# Fitting a minibinder to the La protein xRRM domain

A surface that mixes aromatic rings with charged side chains sets a binder a chemical problem: it must shield the rings from water without leaving polar groups buried and unpaired. Here that surface belongs to the xRRM domain of the mouse Lupus La protein homolog, and the binder is a 93-residue helical miniprotein.

Target sequence: EGKMGCLLKFSGDLDDQTCREDLHFLFSNHGEIKWVDFARGAKEGIILFKEKAKEALEKARNANNGNLLLRNKKVTWKVLEGHAEKEALKKITDDQQESLNKWKSKGGHAGGRFKGSHVFT

Starting binder: SPNKPITEEDKKIMISLLEKLIEVVKSKESKQKIRIKFRNYSRKFISIFKKYNPKEALAFHDSADYVMFNGMDDEGGLEGLLQELEDLLKSLQ

The site includes a target helix carrying R20, E21, H24 and F25, a strand with W35 and V36, another helix with W103, and a tail bearing R113, F114, V119 and F120. Each trial mutates the working design, the best binder so far. All structures and effects come from comparing computed models, and none is measured.

## Trial 1: Positions 58 and 70

The mutations are L to Q at position 58 and N to I at position 70, both in binder helix 3. L58 rests against the target's R40, while N70 lies on the target's W35 and hydrogen-bonds to the backbone of V36.

The predicted effect on binding is strongly negative. No reliable bound arrangement emerges. Isoleucine cannot form asparagine's side-chain hydrogen bond, a plausible cause, though the change at 58 may contribute.

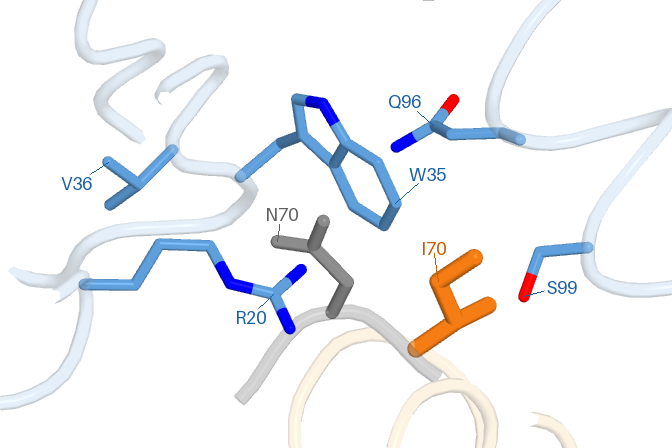
N to I at position 70, with the old side chain gray, the new one orange, and target residues including W35 and V36 blue. Throughout, dashed lines are the polar contacts of just the one model drawn; only those that persist from model to model count as bonds in the text.

## Trial 2: Positions 59 and 75

A to K at position 59, in helix 3, comes with E to K at position 75, in helix 4. The original residues only graze the target's R113 and W103, respectively.

Introducing the lysines leaves predicted affinity about unchanged, and neither is kept. The binder shifts, pairing its D87 with the target's R113 and K115, but neither lysine finds a lasting partner. Both probably face water.

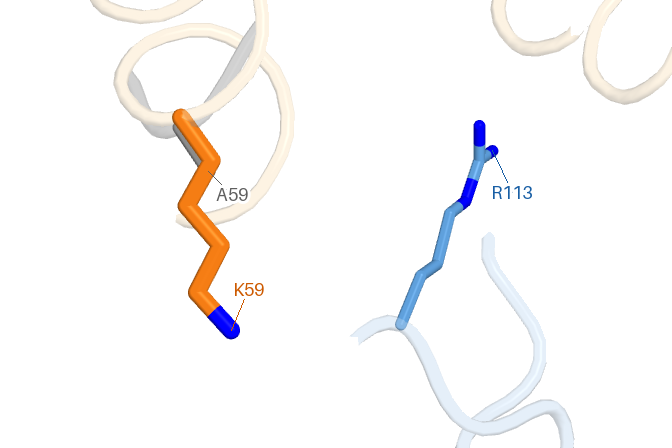
A to K at position 59, with the target's R113.

## Trial 3: Position 59

The mutation is A to Q at position 59, where alanine brushes the target's R113.

Of the working design and this variant, the better predicted binder is probably the working design. Glutamine makes no consistent contact, and the binder's E56 and E84 come away from the target's V119 and F114. The contacts do not explain why glutamine seems to fare worse than lysine.

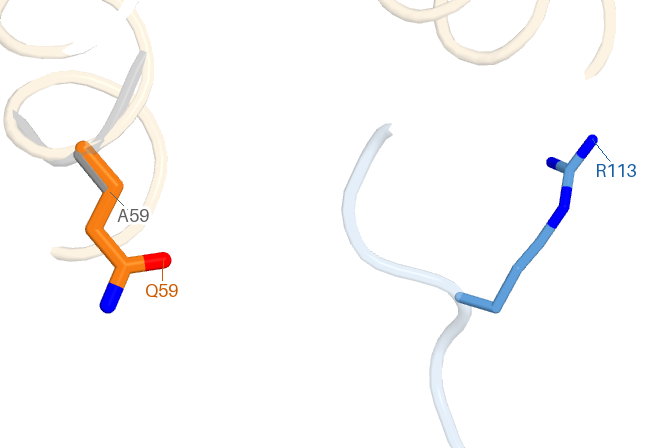
A to Q at position 59, with the target's R113.

## Trial 4: Positions 71 and 77

G to L at position 71, in a loop, accompanies G to A at position 77, in helix 4. G71 has no regular partner, and G77 just reaches the target's W103.

The modelled effect on binding is positive, and both mutations enter the working design. L71 now lies against the target's W35, and A77 against W103. Nonpolar side chains likely cover tryptophan surface that glycine leaves exposed, though their contributions cannot be separated.

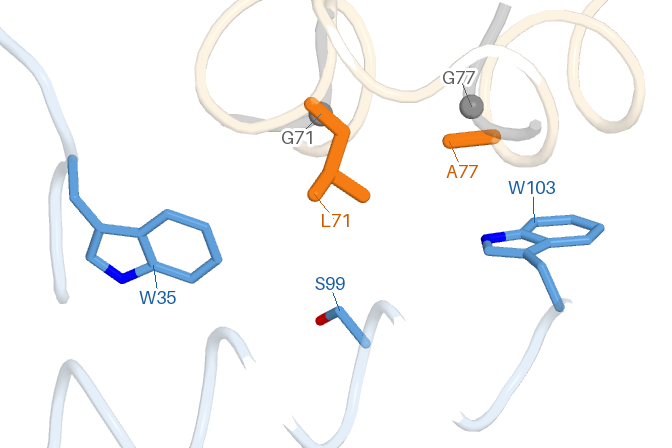
G to L at position 71 and G to A at position 77, with the target's W35, S99 and W103.

## Trial 5: Positions 56 and 63

Helix 3 receives E to L at position 56 and S to Q at position 63. E56 touches the target's F114, and S63 hydrogen-bonds to its R113.

Introducing the pair leaves computed affinity much the same, so the working design stands. L56 reaches the target's F114 and V119, while Q63 loses the hydrogen bond. A hydrophobic gain may offset losses here and at the target's F25.

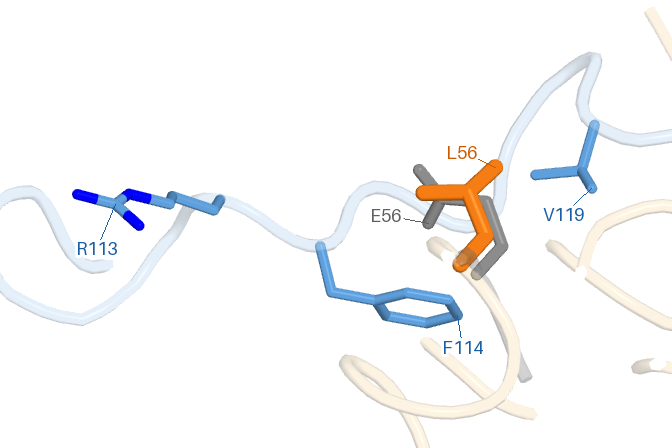
E to L at position 56, with the target's R113, F114 and V119.

## Trial 6: Positions 43 and 49

In helix 2, R to Y at position 43 joins F to D at position 49. R43 forms a salt bridge with the target's E21, and F49 nestles against its V119 and F120.

Of the two designs, the working design is expected to bind better. Y43 hydrogen-bonds to the target's E21 and D49 pairs with R113, but the binder shifts, and its I6 and M14 leave the target's F120. A charge likely disrupts this hydrophobic cluster, although losing the original salt bridge may also matter.

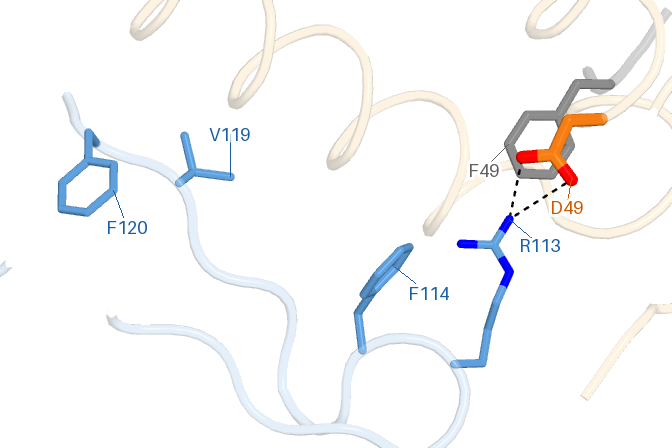
F to D at position 49, with the target's R113, F114, V119 and F120.

## Trial 7: Position 69

F to T at position 69 replaces a helix 3 ring that contacts the target's R20, E21, H24 and F25.

The predicted effect on binding is strongly negative. Threonine retains most of those neighbours, along with the hydrogen bond from its backbone to the target's H24, but cannot reach F25. Lost aromatic packing is a likely cause, and threonine's branched side chain also suits helices poorly.

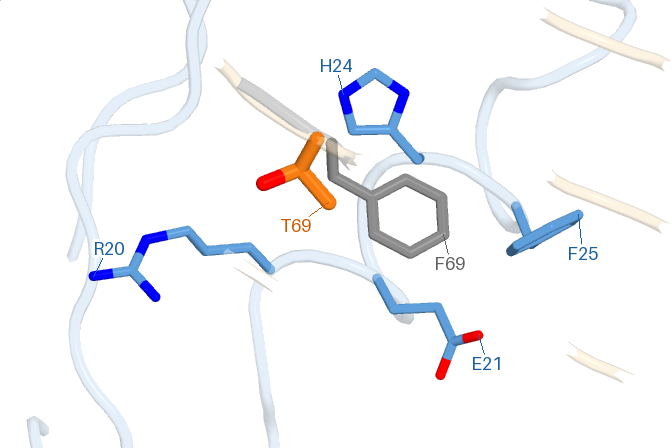
F to T at position 69, with the target's R20, E21, H24 and F25.

## Trial 8: Positions 71 and 77

The mutations are L to G at position 71 and A to F at position 77. L71 covers the target's W35, and A77 meets its W103.

Introducing them lowers predicted affinity. F77 spreads across the target's S99, L100 and W103, while G71 gives up W35. Either the new packing fails to repay that loss or the ring itself fits awkwardly; the pair cannot distinguish these explanations.

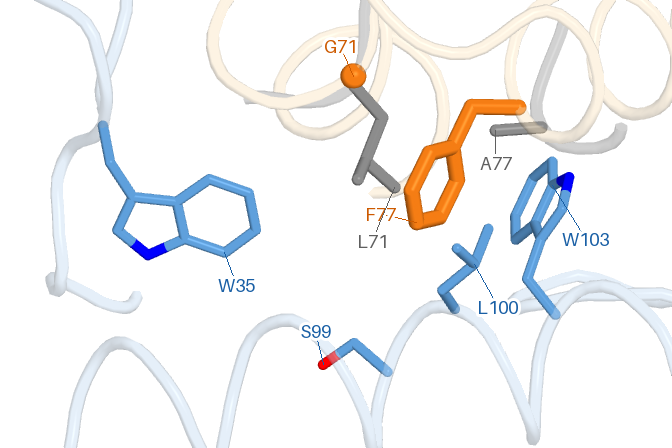
L to G at position 71 and A to F at position 77, with the target's W35, S99, L100 and W103.

## Trial 9: Position 63

S to Q at position 63 now appears alone, replacing the serine that hydrogen-bonds to the target's R113.

Neither design is clearly the better predicted binder, so serine stays. Glutamine leans on the target's W103 instead, apparently exchanging one modest interaction for another.

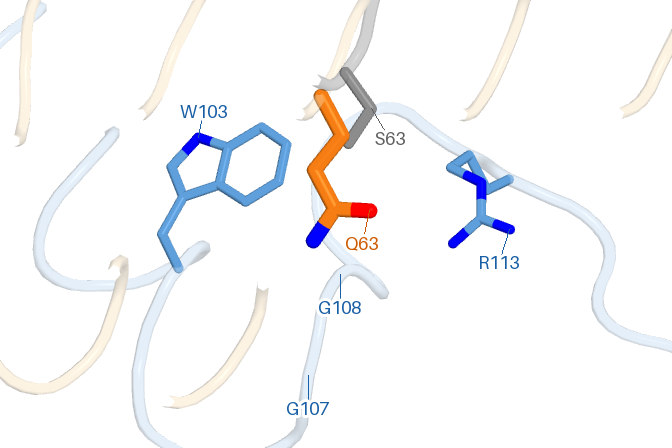
S to Q at position 63, with target residues including W103 and R113.

## Trial 10: Positions 4 and 65

K to Y at position 4 is paired with D to S at position 65. K4, in the opening loop, skims the target's T121. D65, in helix 3, touches the target's C19, forms a salt bridge with R20, and hydrogen-bonds to the backbone of R20 and E21.

The computed effect on binding is severely negative, and the binder can no longer be placed with confidence. Aspartate probably caps the exposed backbone NH groups at the start of the target helix, a job that short, uncharged serine would do less well. The tyrosine's share is unknown.

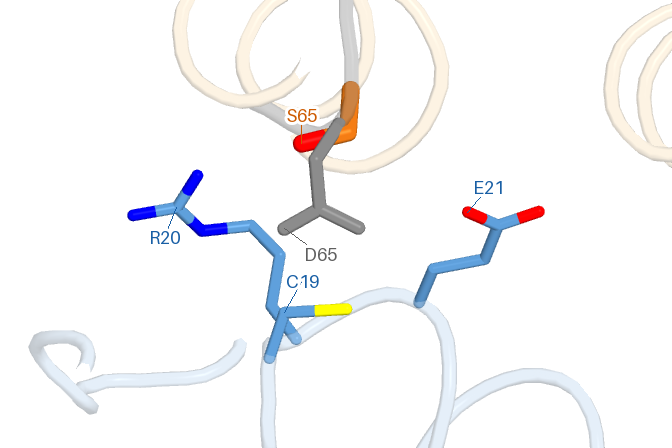
D to S at position 65, with the target's C19, R20 and E21.

## Trial 11: Position 74

D to N at position 74 alters a loop residue at the fringe of the target's L100 and W103.

Introducing asparagine increases predicted affinity, and it joins the working design. N74 settles against the target's W103, and the binder's Q83 reaches the target's H109. A neutral amide sheds water more easily than a carboxylate, which likely helps beside an aromatic ring.

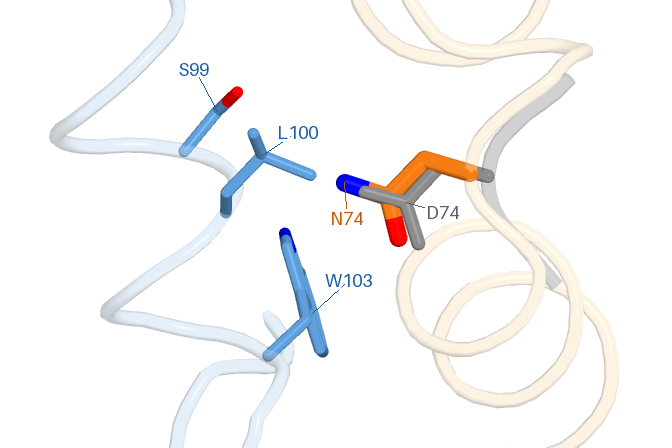
D to N at position 74, with the target's S99, L100 and W103.

## Trial 12: Position 60

F to V at position 60 changes a helix 3 residue with no persistent target contact.

Neither design is expected to bind appreciably better, and phenylalanine remains. Valine only grazes the target's R113, suggesting that this side chain contributes little in the current arrangement.

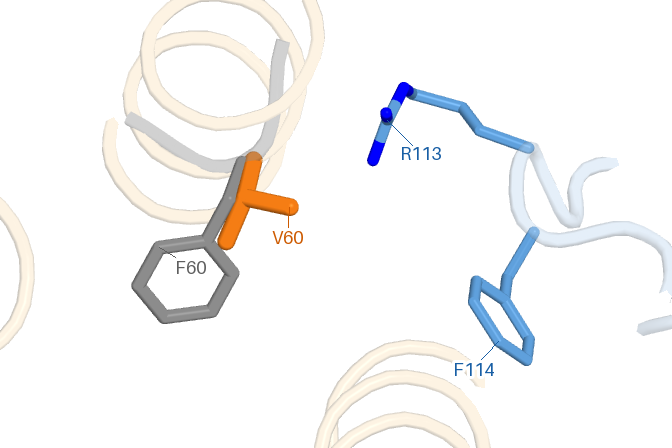
F to V at position 60, with the target's R113 and F114.

## Trial 13: Position 70

N to M at position 70 replaces the asparagine that lies on the target's W35 and hydrogen-bonds to the V36 backbone.

The modelled effect on binding is strongly negative, leaving no trustworthy complex. Methionine, like isoleucine earlier, lacks an amide to pair with the target strand. This time the mutation stands alone, supporting the inference that asparagine is a polar anchor.

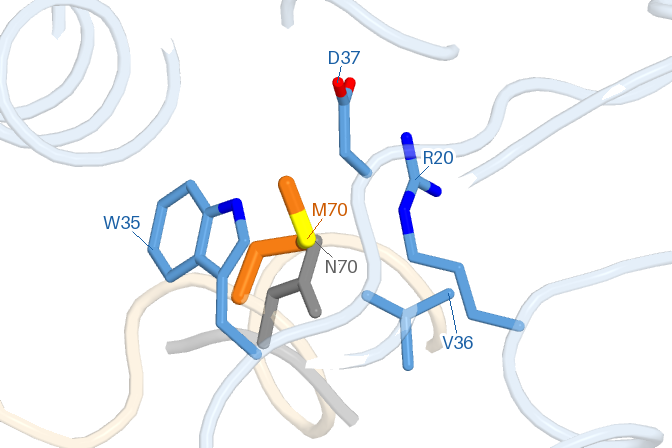
N to M at position 70, with the target's R20, W35, V36 and D37.

## Trial 14: Positions 2 and 63

P to L at position 2, in the opening loop, accompanies S to Q at position 63. P2 has no stable partner, and S63 now rests against the target's R113.

Introducing both leaves expected affinity essentially unchanged, and neither is retained. L2 finds the target's F120, while Q63 loses contact. Packing from a flexible chain end may be worth little.

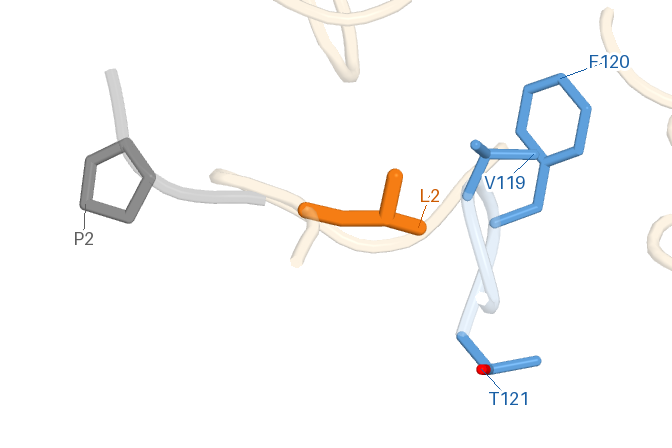
P to L at position 2, with the old binder overlaid on the new pose beside the target's V119, F120 and T121.

## Trial 15: Positions 23 and 69

E to K at position 23 comes with F to W at position 69. E23, in helix 1, does not engage the target, whereas F69 sits among the target's R20, E21, H24 and F25.

Neither design emerges as the better predicted binder, so the working design continues. K23 also stays clear, and W69 preserves phenylalanine's contacts. Unlike threonine, another large aromatic seems able to fill this space.

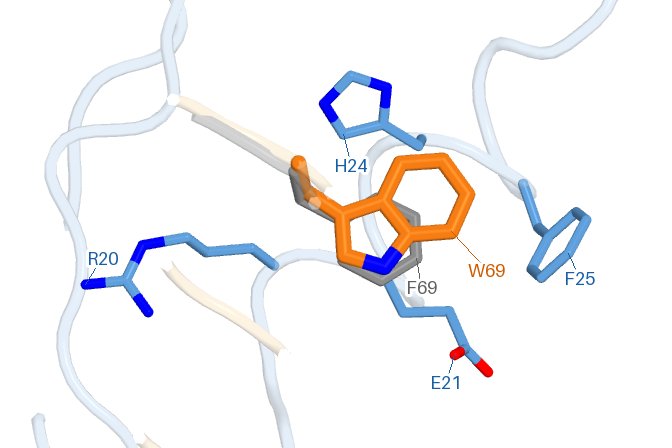
F to W at position 69, with the target's R20, E21, H24 and F25.

## Trial 16: Positions 56 and 69

E to L at position 56 is combined with F to W at position 69. E56 currently touches the target's V119, and F69 its R20, E21, H24 and F25.

The predicted effect on binding is slightly positive, and both mutations are carried forward. W69 keeps the same partners, L56 spans the target's F114 and V119, and the binder's F60, D87 and S91 gain contacts along the target's tail. Snugger packing there may explain the edge, but each mutation has also appeared in a neutral pair, so neither earns sole credit.

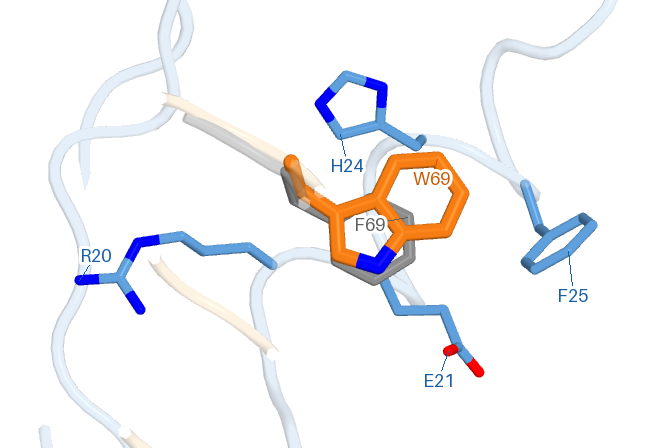
F to W at position 69, beside the target's R20, E21, H24 and F25.

## Trial 17: Positions 2 and 75

The mutations are P to S at position 2 and E to Y at position 75. P2 now lies against the target's F120 and T121, while E75 has no regular partner.

Introducing them leaves modelled affinity about where it is, and neither is adopted. Neither new residue holds on to the target, but the binder's I6 returns to the target's F120, perhaps compensating for proline.

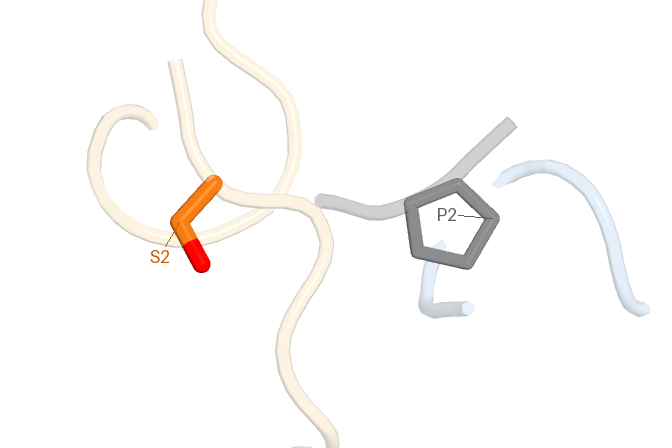
P to S at position 2, with the old binder overlaid on the new pose and no target residue near enough to draw.

## Trial 18: Positions 88 and 91

Helix 4 receives L to W at position 88 and S to I at position 91. L88 contacts the target's F114 and F120. S91 also touches F120 and hydrogen-bonds to the target backbone at F114 and G116.

Of the two designs, the better predicted binder is the working design. Both new side chains meet the target's rings, but serine's hydrogen bonds vanish, and the binder's F49 and N53 lose the target's V119. The added bulk may push the tail out of place.

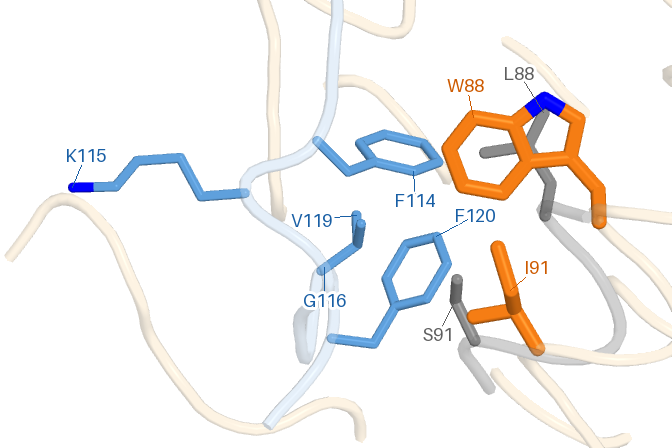
L to W at position 88 and S to I at position 91, with target residues including F114, G116, V119 and F120.

## What this target wants

The best design comes from trial 16 and is predicted to bind far better than the start. It carries the new residues L56, W69, L71, N74 and A77.

Final binder: SPNKPITEEDKKIMISLLEKLIEVVKSKESKQKIRIKFRNYSRKFISIFKKYNPKLALAFHDSADYVMWNLMDNEGALEGLLQELEDLLKSLQ

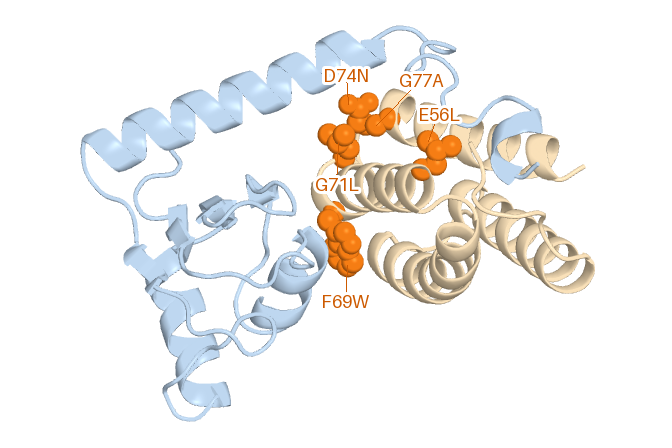
The whole final complex, with the target pale blue, the binder pale orange and side chains that differ from the start as orange spheres.

The predictions favor a binder anchored through helix 3: asparagine at 70 for the target's strand backbone, a large aromatic at 69 reaching the target's F25, and probably aspartate at 65 for its R20 and E21.

Around those anchors, they favor uncharged cover for the target's tryptophans, with leucine at 71 on W35, and asparagine at 74 and alanine at 77 on W103. The target's tail appears to prefer hydrophobic residues at binder positions 49, 56 and 88, with N53 and S91 bonding to its backbone, though that evidence comes from paired mutations.

Binder positions 2, 23, 60, 63 and 75 tolerate the substitutions tried. The predictions argue against a nonpolar residue at 70 or a small one at 69 and, less certainly, against serine at 65, a charge at 49, or extra bulk at 77, 88 and 91.